Reading a nanobody interface on an RNA methyltransferase

The binder covers a patch of strands and loops on an RNA methyltransferase from Actinomycetes, where exposed aromatic and methionine side chains lie among lysine and arginine. The binder is a nanobody of 116 residues. Every structure here is generated by a model, and every effect on binding is predicted from those structures, not measured.

Target sequence: MAFDEELADRVRELIGPEPGLAEKRMFGGLAMLLNGNMAVGVRGQGGLLVRVDPDESDDLLVEPGADLMEMRGRRLRGWLTVAPSACRSDADLGRWVGRGWRTRGASPRSRRRGEPSHRAGSRS

Starting nanobody: EVQLVESGGGLVQPGRSLTLSCAASGFTIDAYILGWYRQAPGKQRELVAAIESGYTYYADSVKGRFTISRDNAKNSIYLQMNSLRPEDTALYYCAANDLATWDDYWGQGTQVTVSS

In silico complex, binder last:
Amino acid sequence: MAFDEELADRVRELIGPEPGLAEKRMFGGLAMLLNGNMAVGVRGQGGLLVRVDPDESDDLLVEPGADLMEMRGRRLRGWLTVAPSACRSDADLGRWVGRGWRTRGASPRSRRRGEPSHRAGSRS
Amino acid sequence: EVQLVESGGGLVQPGRSLTLSCAASGFTIDAYILGWYRQAPGKQRELVAAIESGYTYYADSVKGRFTISRDNAKNSIYLQMNSLRPEDTALYYCAANDLATWDDYWGQGTQVTVSS
């Protein structure tokens, strides 16, 4: 009945420690917030809820497993549900988490010369 | 101001049904996740059912017996509780969760007591 704890751990590793990071639980899910704003949530029914730029929603809907969150019969631009199948690979998960994190104006995790990254050693 | 007001609780015999209602005011419910929690004496509050876009969630202990629904015209959610058992006895809370901030809002609770 709880959210996928392994998926949540994978998301935590991608985000890493950061000032202003908070986690909140409700309705069987886990939300990860930056400076009080939801960026990525791990849904109790599986998969993610990702905050994206509302103007990018249509472009992102072509991605496998992405759909607009629908509330009260309205599709909510800027809020995407991402199916569990689209979170299986580390590459796919990293792209979705990165989109949510960037939308909140968060910097990518700090990279220092010589420090290992969590998954892929991108050094740009 | 956000308010959630539950109603419909009461004393019923095992096997009977009740419908809980939760009326929302101070916002529309279209950008909030809504659901029901319950708390029995001496126990922690537990999630019973939730409703969001394209998805309903139920605790294992209530699956097949309880149904959550939403009426947007009345700005309300409901919990239909069938085949009630003594272990369903609890204070039932309506709850809402703002998608943007994950702030939570709670009603005052409505008591459900299942006893012969």

Numbering is sequential along each chain and follows no antibody scheme. Target residues are labelled as such, and all others belong to the binder.

At the start, I33, Y37, L47, A50, A95 and N97 gather around target F27. In CDR3, L99 and A100 rest on target W79, while W102 lies across target K24, M26, A31 and M38. E52 pairs with target R43, and D103 with target K24. Each variant is built on the running best, initially this starting design, and is compared with it.

Against the target, the E52K form is predicted to perform far worse than the running best. E52, in CDR2, makes a salt bridge with target R43 and leans on target M69. The lysine variant cannot be placed reliably, but reversing the charge next to an arginine would be expected to turn attraction into repulsion.

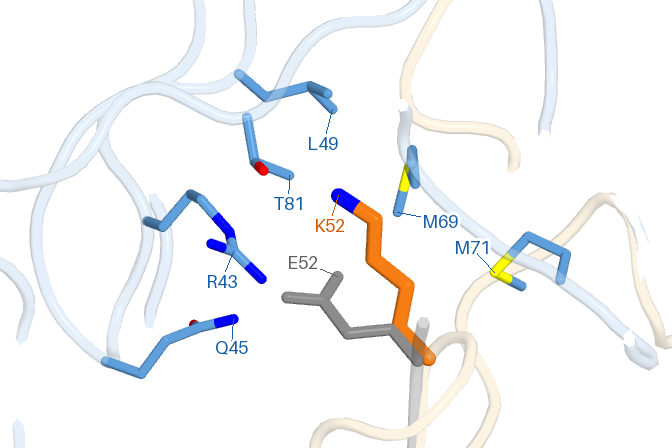
E52K is laid onto the earlier pose, with the old side chain gray, the new one orange, and target residues including R43 and M69 blue. Here and below, any dashes link polar atoms that lie close in one sampled model; a bond that most other predictions lack is treated as absent in the text.

Scoring L34F suggests essentially unchanged binding to the target. This CDR1 position only grazes target F27, whether it holds leucine or phenylalanine, so the larger ring seems to have little to offer. Leucine stays.

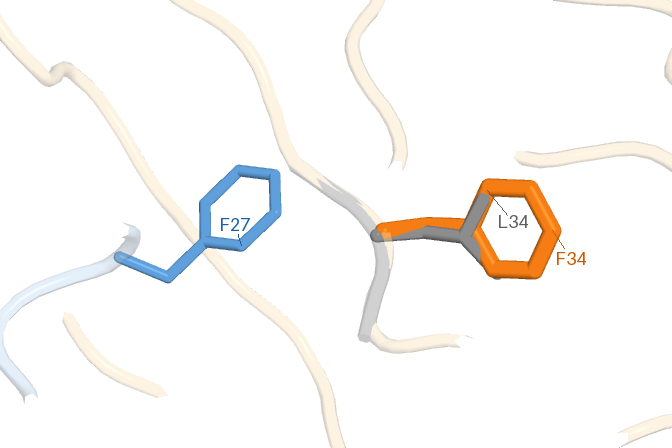
L34F is shown near target F27, with the old binder laid onto the new pose.

With L99F/W102F, binding to the target drops sharply, per the model. L99 had covered target M69 and W79, and W102 the strand surface around target M26. No dependable pose emerges. A bulkier residue at 99 may crowd its site, or a smaller ring at 102 may cover too little, and this pair alone cannot tell us which.

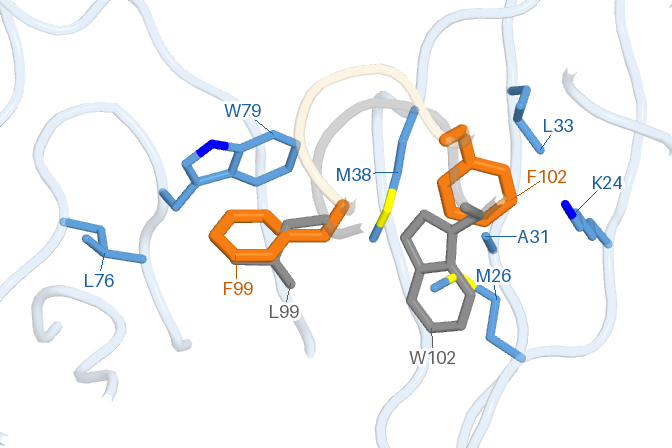
L99F/W102F is shown with target K24, M26, M38 and W79.

The L99I variant shows about the same predicted binding. Isoleucine keeps the contacts with target M69 and W79, while nearby W102 trades target M26 for target L33. The site appears to accept either aliphatic side chain of this size, and the running best keeps leucine.

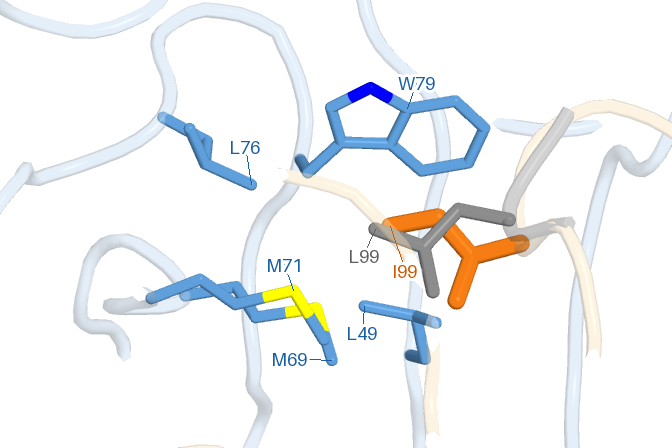
L99I is shown among target M69, M71, L76 and W79.

The N97H mutation greatly reduces predicted affinity for the target. N97, in CDR3, fits against target M26 and F27. The model finds no convincing arrangement with histidine, whose ring may be too large for this closely packed spot.

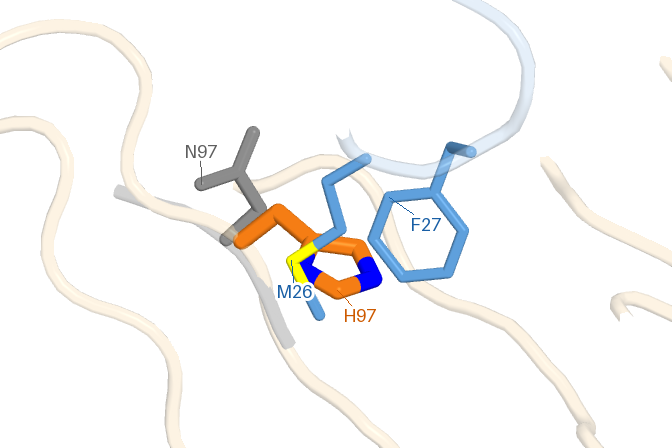
N97H is overlaid on the earlier pose beside target M26 and F27.

After I33V/Y57N, the computed affinity for the target is lower. I33 in CDR1 had touched target F27, and Y57 in CDR2 had lain against target M1 and hydrogen bonded to its backbone. Both side chains shrink, and asparagine may fall short of target M1, but the pose is uncertain and neither mutation can be blamed alone.

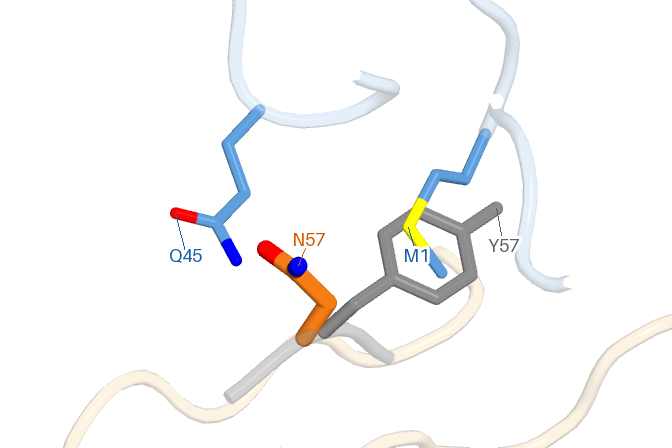
Y57N is shown with target M1 and Q45.

The S53N form is predicted to perform worse against the target than the running best. S53, in CDR2, sits against target M69 and hydrogen bonds to the backbone of target E70 through both its own backbone and its hydroxyl. Asparagine is also polar, but its extra length may not suit so close an approach. Its placement remains unresolved.

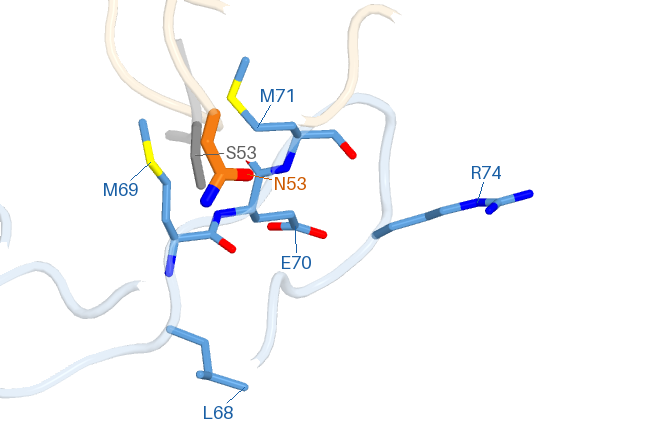
S53N is overlaid on the earlier pose near target M69, E70 and M71.

Scoring I33W/A96I suggests poorer binding to the target. I33 borders target F27, while A96 in CDR3 has only marginal contact with target M26 and F27. Added bulk could crowd this region, although without a trustworthy pose we cannot confirm that or separate the two mutations.

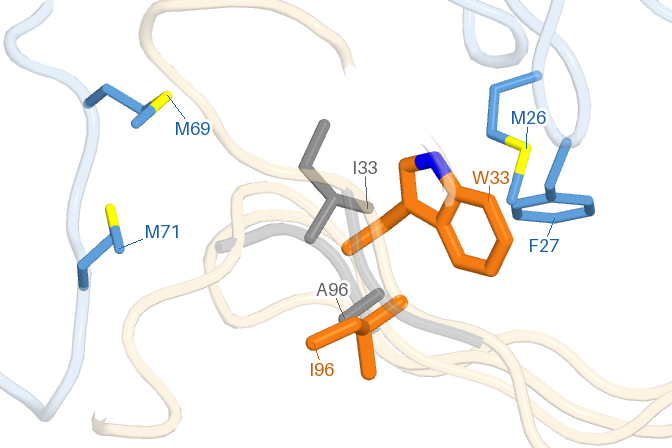
I33W/A96I is shown with target M26, F27, M69 and M71.

With Y32K/L99H, modelled binding falls steeply. Y32, in CDR1, only brushes target M71, whereas L99 lies on target M69 and W79. The variant has no well-defined pose. Histidine may suit that nonpolar surface poorly, and lysine adds positive charge near an arginine-bearing loop, so either could contribute.

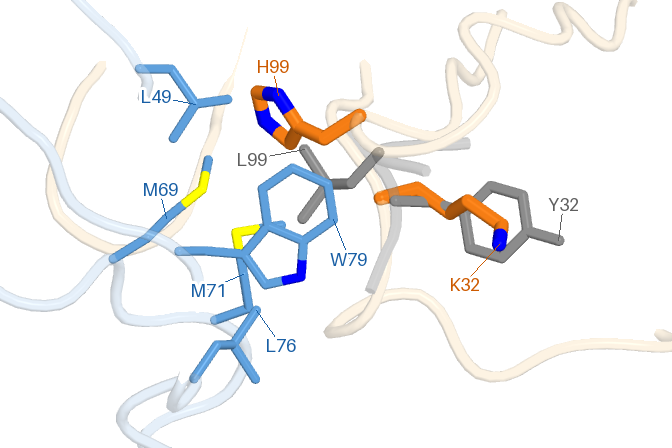
Y32K/L99H is overlaid on the earlier pose near target M69, M71 and W79.

The Y32F/N97P variant shows much weaker predicted binding. Position 32 loses only a hydroxyl, but proline at 97 removes a backbone hydrogen bond donor and constrains the chain where it meets target M26 and F27. Proline is the likelier cause on chemical grounds, though it is not tested alone and the complex cannot be modelled with confidence.

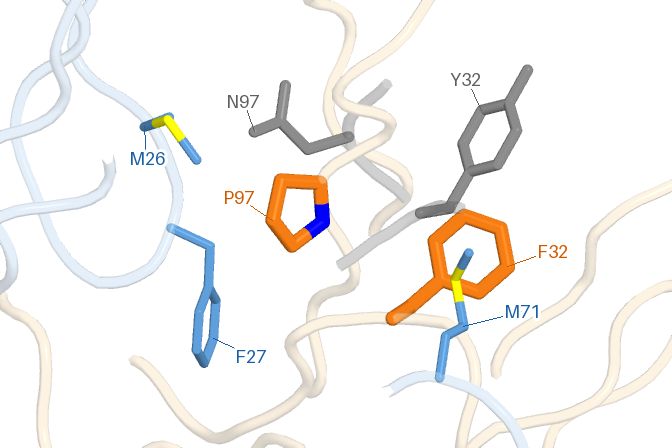
Y32F/N97P is shown with target M26, F27 and M71.

The G35Y mutation sharply reduces computed affinity. G35, in CDR1, lies just within reach of target F27. No reliable structure results, but a tyrosine here would plausibly fill space that the target's ring needs. A residue can matter by leaving room.

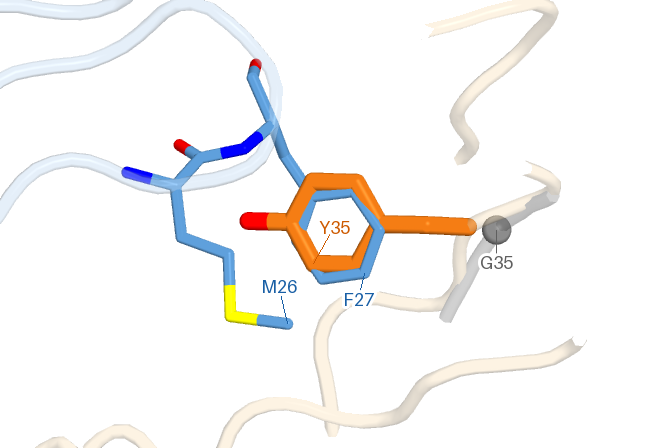
G35Y is overlaid on the earlier pose next to target M26 and F27.

After A100D, the predicted affinity for the target is higher. Alanine at this CDR3 position makes a backbone-to-backbone hydrogen bond with target M38 and touches target W79. Aspartate keeps both and adds salt bridges to target R51 and R104, which probably explains the gain. Elsewhere, binder A31 reaches target W79, Y32 gains a backbone hydrogen bond with target R72, and W102 meets target R25, while E52 leaves target M69. A100D is carried forward in the new running best.

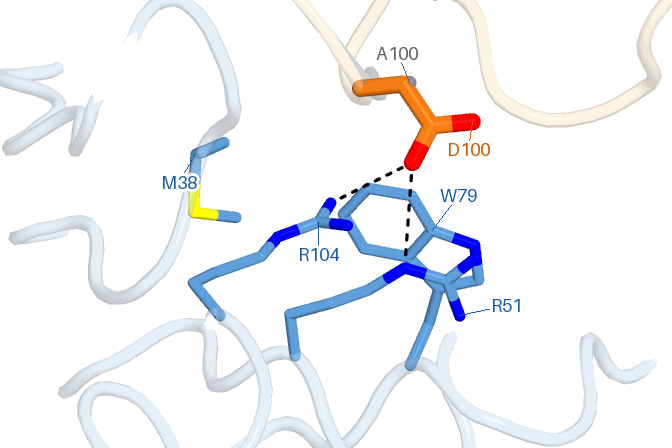
A100D is shown with target M38, R51, W79 and R104.

Against the target, the A31L/S53A form is expected to perform worse than the running best. In CDR1, leucine at 31 keeps target W79 and adds target L76. Alanine at 53, however, merely touches target E70 where serine had hydrogen bonded to it. D30 and Y32 also lose their backbone hydrogen bonds with target R72, which now lies near the like charge of binder R70. The polar losses seem to outweigh the extra packing.

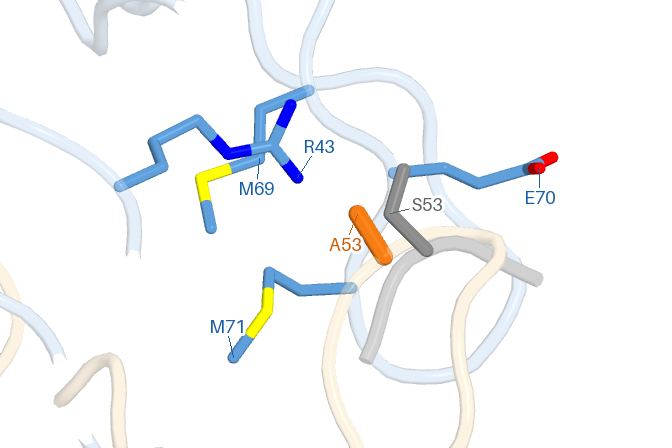
S53A is shown near target M69, E70 and M71.

Scoring S53H/Y55T suggests far poorer binding. These CDR2 mutations replace the serine bonded to target E70 and the tyrosine resting on target Q45. The model does not settle on a pose. Crowding at 53 and lost reach at 55 are both reasonable explanations.

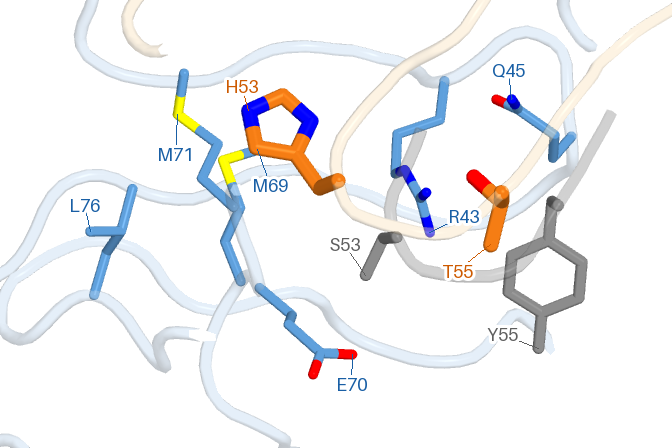
S53H/Y55T is shown with target R43, Q45, M69 and E70.

With W102F alone, binding drops a long way, per the model. In the running best, this tryptophan spans target K24, R25, M26, G29, A31 and M38. Phenylalanine gives no secure placement and presumably cannot cover the same area. This mutation could therefore have been enough to account for the earlier L99F/W102F result, leaving the effect of L99F unknown.

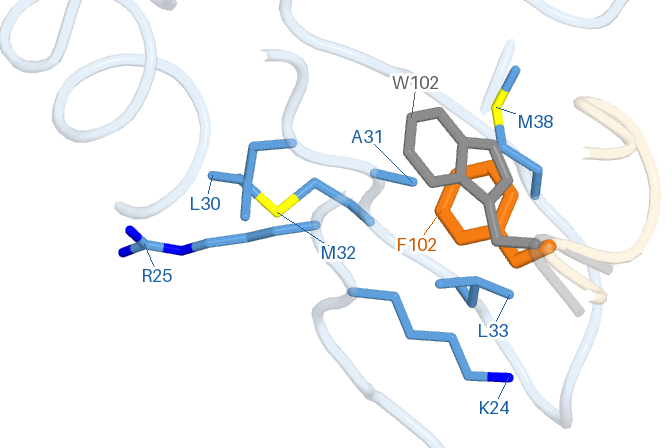
W102F is overlaid on the earlier pose by target K24, R25, A31 and M38.

The S53V/D104M variant shows greatly reduced binding in the prediction. Valine lacks the hydroxyl that serine offers to target E70, and methionine replaces a CDR3 aspartate lying against target M26. The new contacts cannot be read reliably. The result fits a preference for serine at 53, but D104M may share the blame.

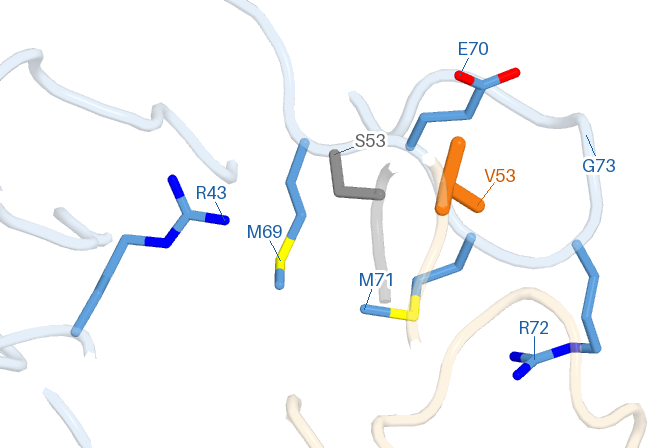
S53V is overlaid on the earlier pose near target M69, E70 and R72.

The E52G mutation strongly reduces modelled affinity. Glycine removes the carboxylate that pairs with target R43, and the binding geometry becomes uncertain. Unlike E52K, it introduces no positive charge, which suggests that the salt bridge itself matters, although glycine may also loosen CDR2.

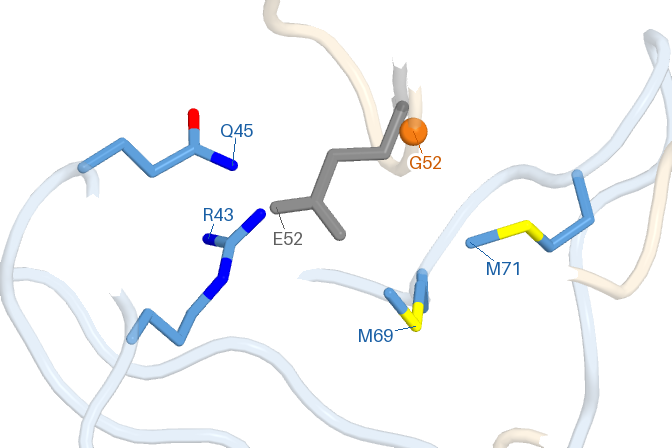
E52G is overlaid on the earlier pose with target R43, Q45 and M69.

After E52W/W102H, the predicted affinity is far lower. The pair removes the acidic partner of target R43 and puts a smaller, more polar ring on the strand surface around target M26. No credible pose is found. Both positions have proved sensitive on their own, but their shares in this loss are unknown.

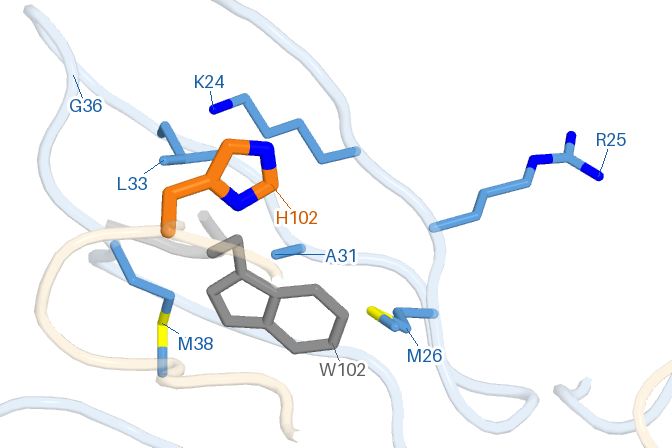
W102H is overlaid on the earlier pose among target K24, M26, A31 and M38.

Against the target, the I33G/L34Q form is predicted to perform far better than the running best. I33 had packed against target F27 and M71, whereas glycine only skims target F27, as does position 34 before and after. The new contacts appear elsewhere in CDR1: Y32 now lies against target F27 and G29, and I29 makes a backbone hydrogen bond with target R72 in place of those from D30 and Y32. Binder A31 leaves target W79. The mutated residues' own contacts do not explain the gain, which may come from the loop settling into a different shape. Neither mutation can take sole credit, and both are carried forward.

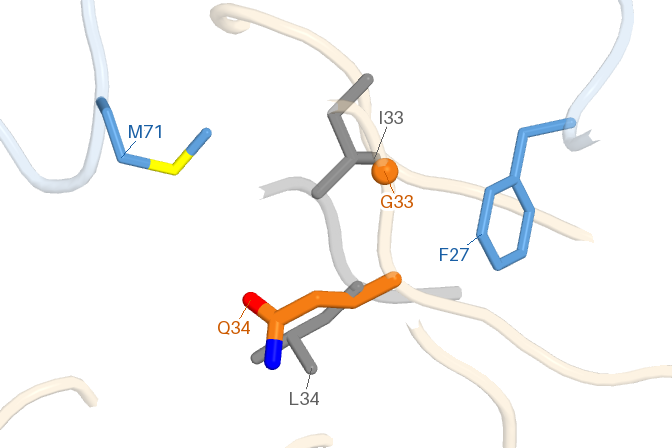
I33G/L34Q is shown with target F27 and M71.

The best design overall is I33G/L34Q/A100D. It is predicted to bind far better than the starting nanobody, and its interface is modelled with confidence.

Final nanobody: EVQLVESGGGLVQPGRSLTLSCAASGFTIDAYGQGWYRQAPGKQRELVAAIESGYTYYADSVKGRFTISRDNAKNSIYLQMNSLRPEDTALYYCAANDLDTWDDYWGQGTQVTVSS

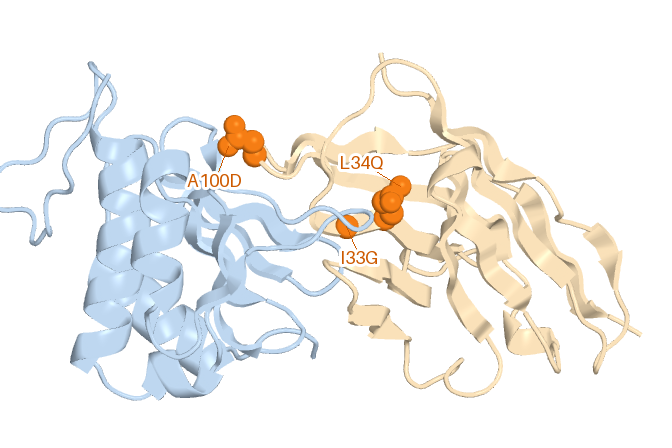
The whole final complex has the target in pale blue and the binder in pale orange, with the changes I33G/L34Q/A100D as orange spheres.

The predictions favor a binder that encloses target F27 and covers the neighboring target M26. Y32, Y37, L47, A50, A95 and N97 surround the phenylalanine, with Y37 also hydrogen bonding to its backbone, while D104 and W106 help cover the methionine. Glycine at 35 and asparagine at 97 appear to leave the room this requires. In CDR3, the preferred side chains are a broad tryptophan at 102 for the target's strands and a leucine or isoleucine at 99 for target M69 and W79.

Around that center, the predictions favor acidic residues facing the target's basic ones. In the final model E52 pairs with target R43, D103 with target K24, and D30 with target R72 and R74, though the last two positions are not varied. D100 pairs with target R104 and hydrogen bonds to target N37 and M38, while its earlier bridge to target R51 is absent. Position 53 is best served by a small hydroxyl that reaches the backbone of target E70, and CDR1 by G33 and Q34 together.

The predictions argue against removing or reversing the charge at 52, shrinking the ring at 102, replacing the serine at 53, and adding bulk at 35 or 97.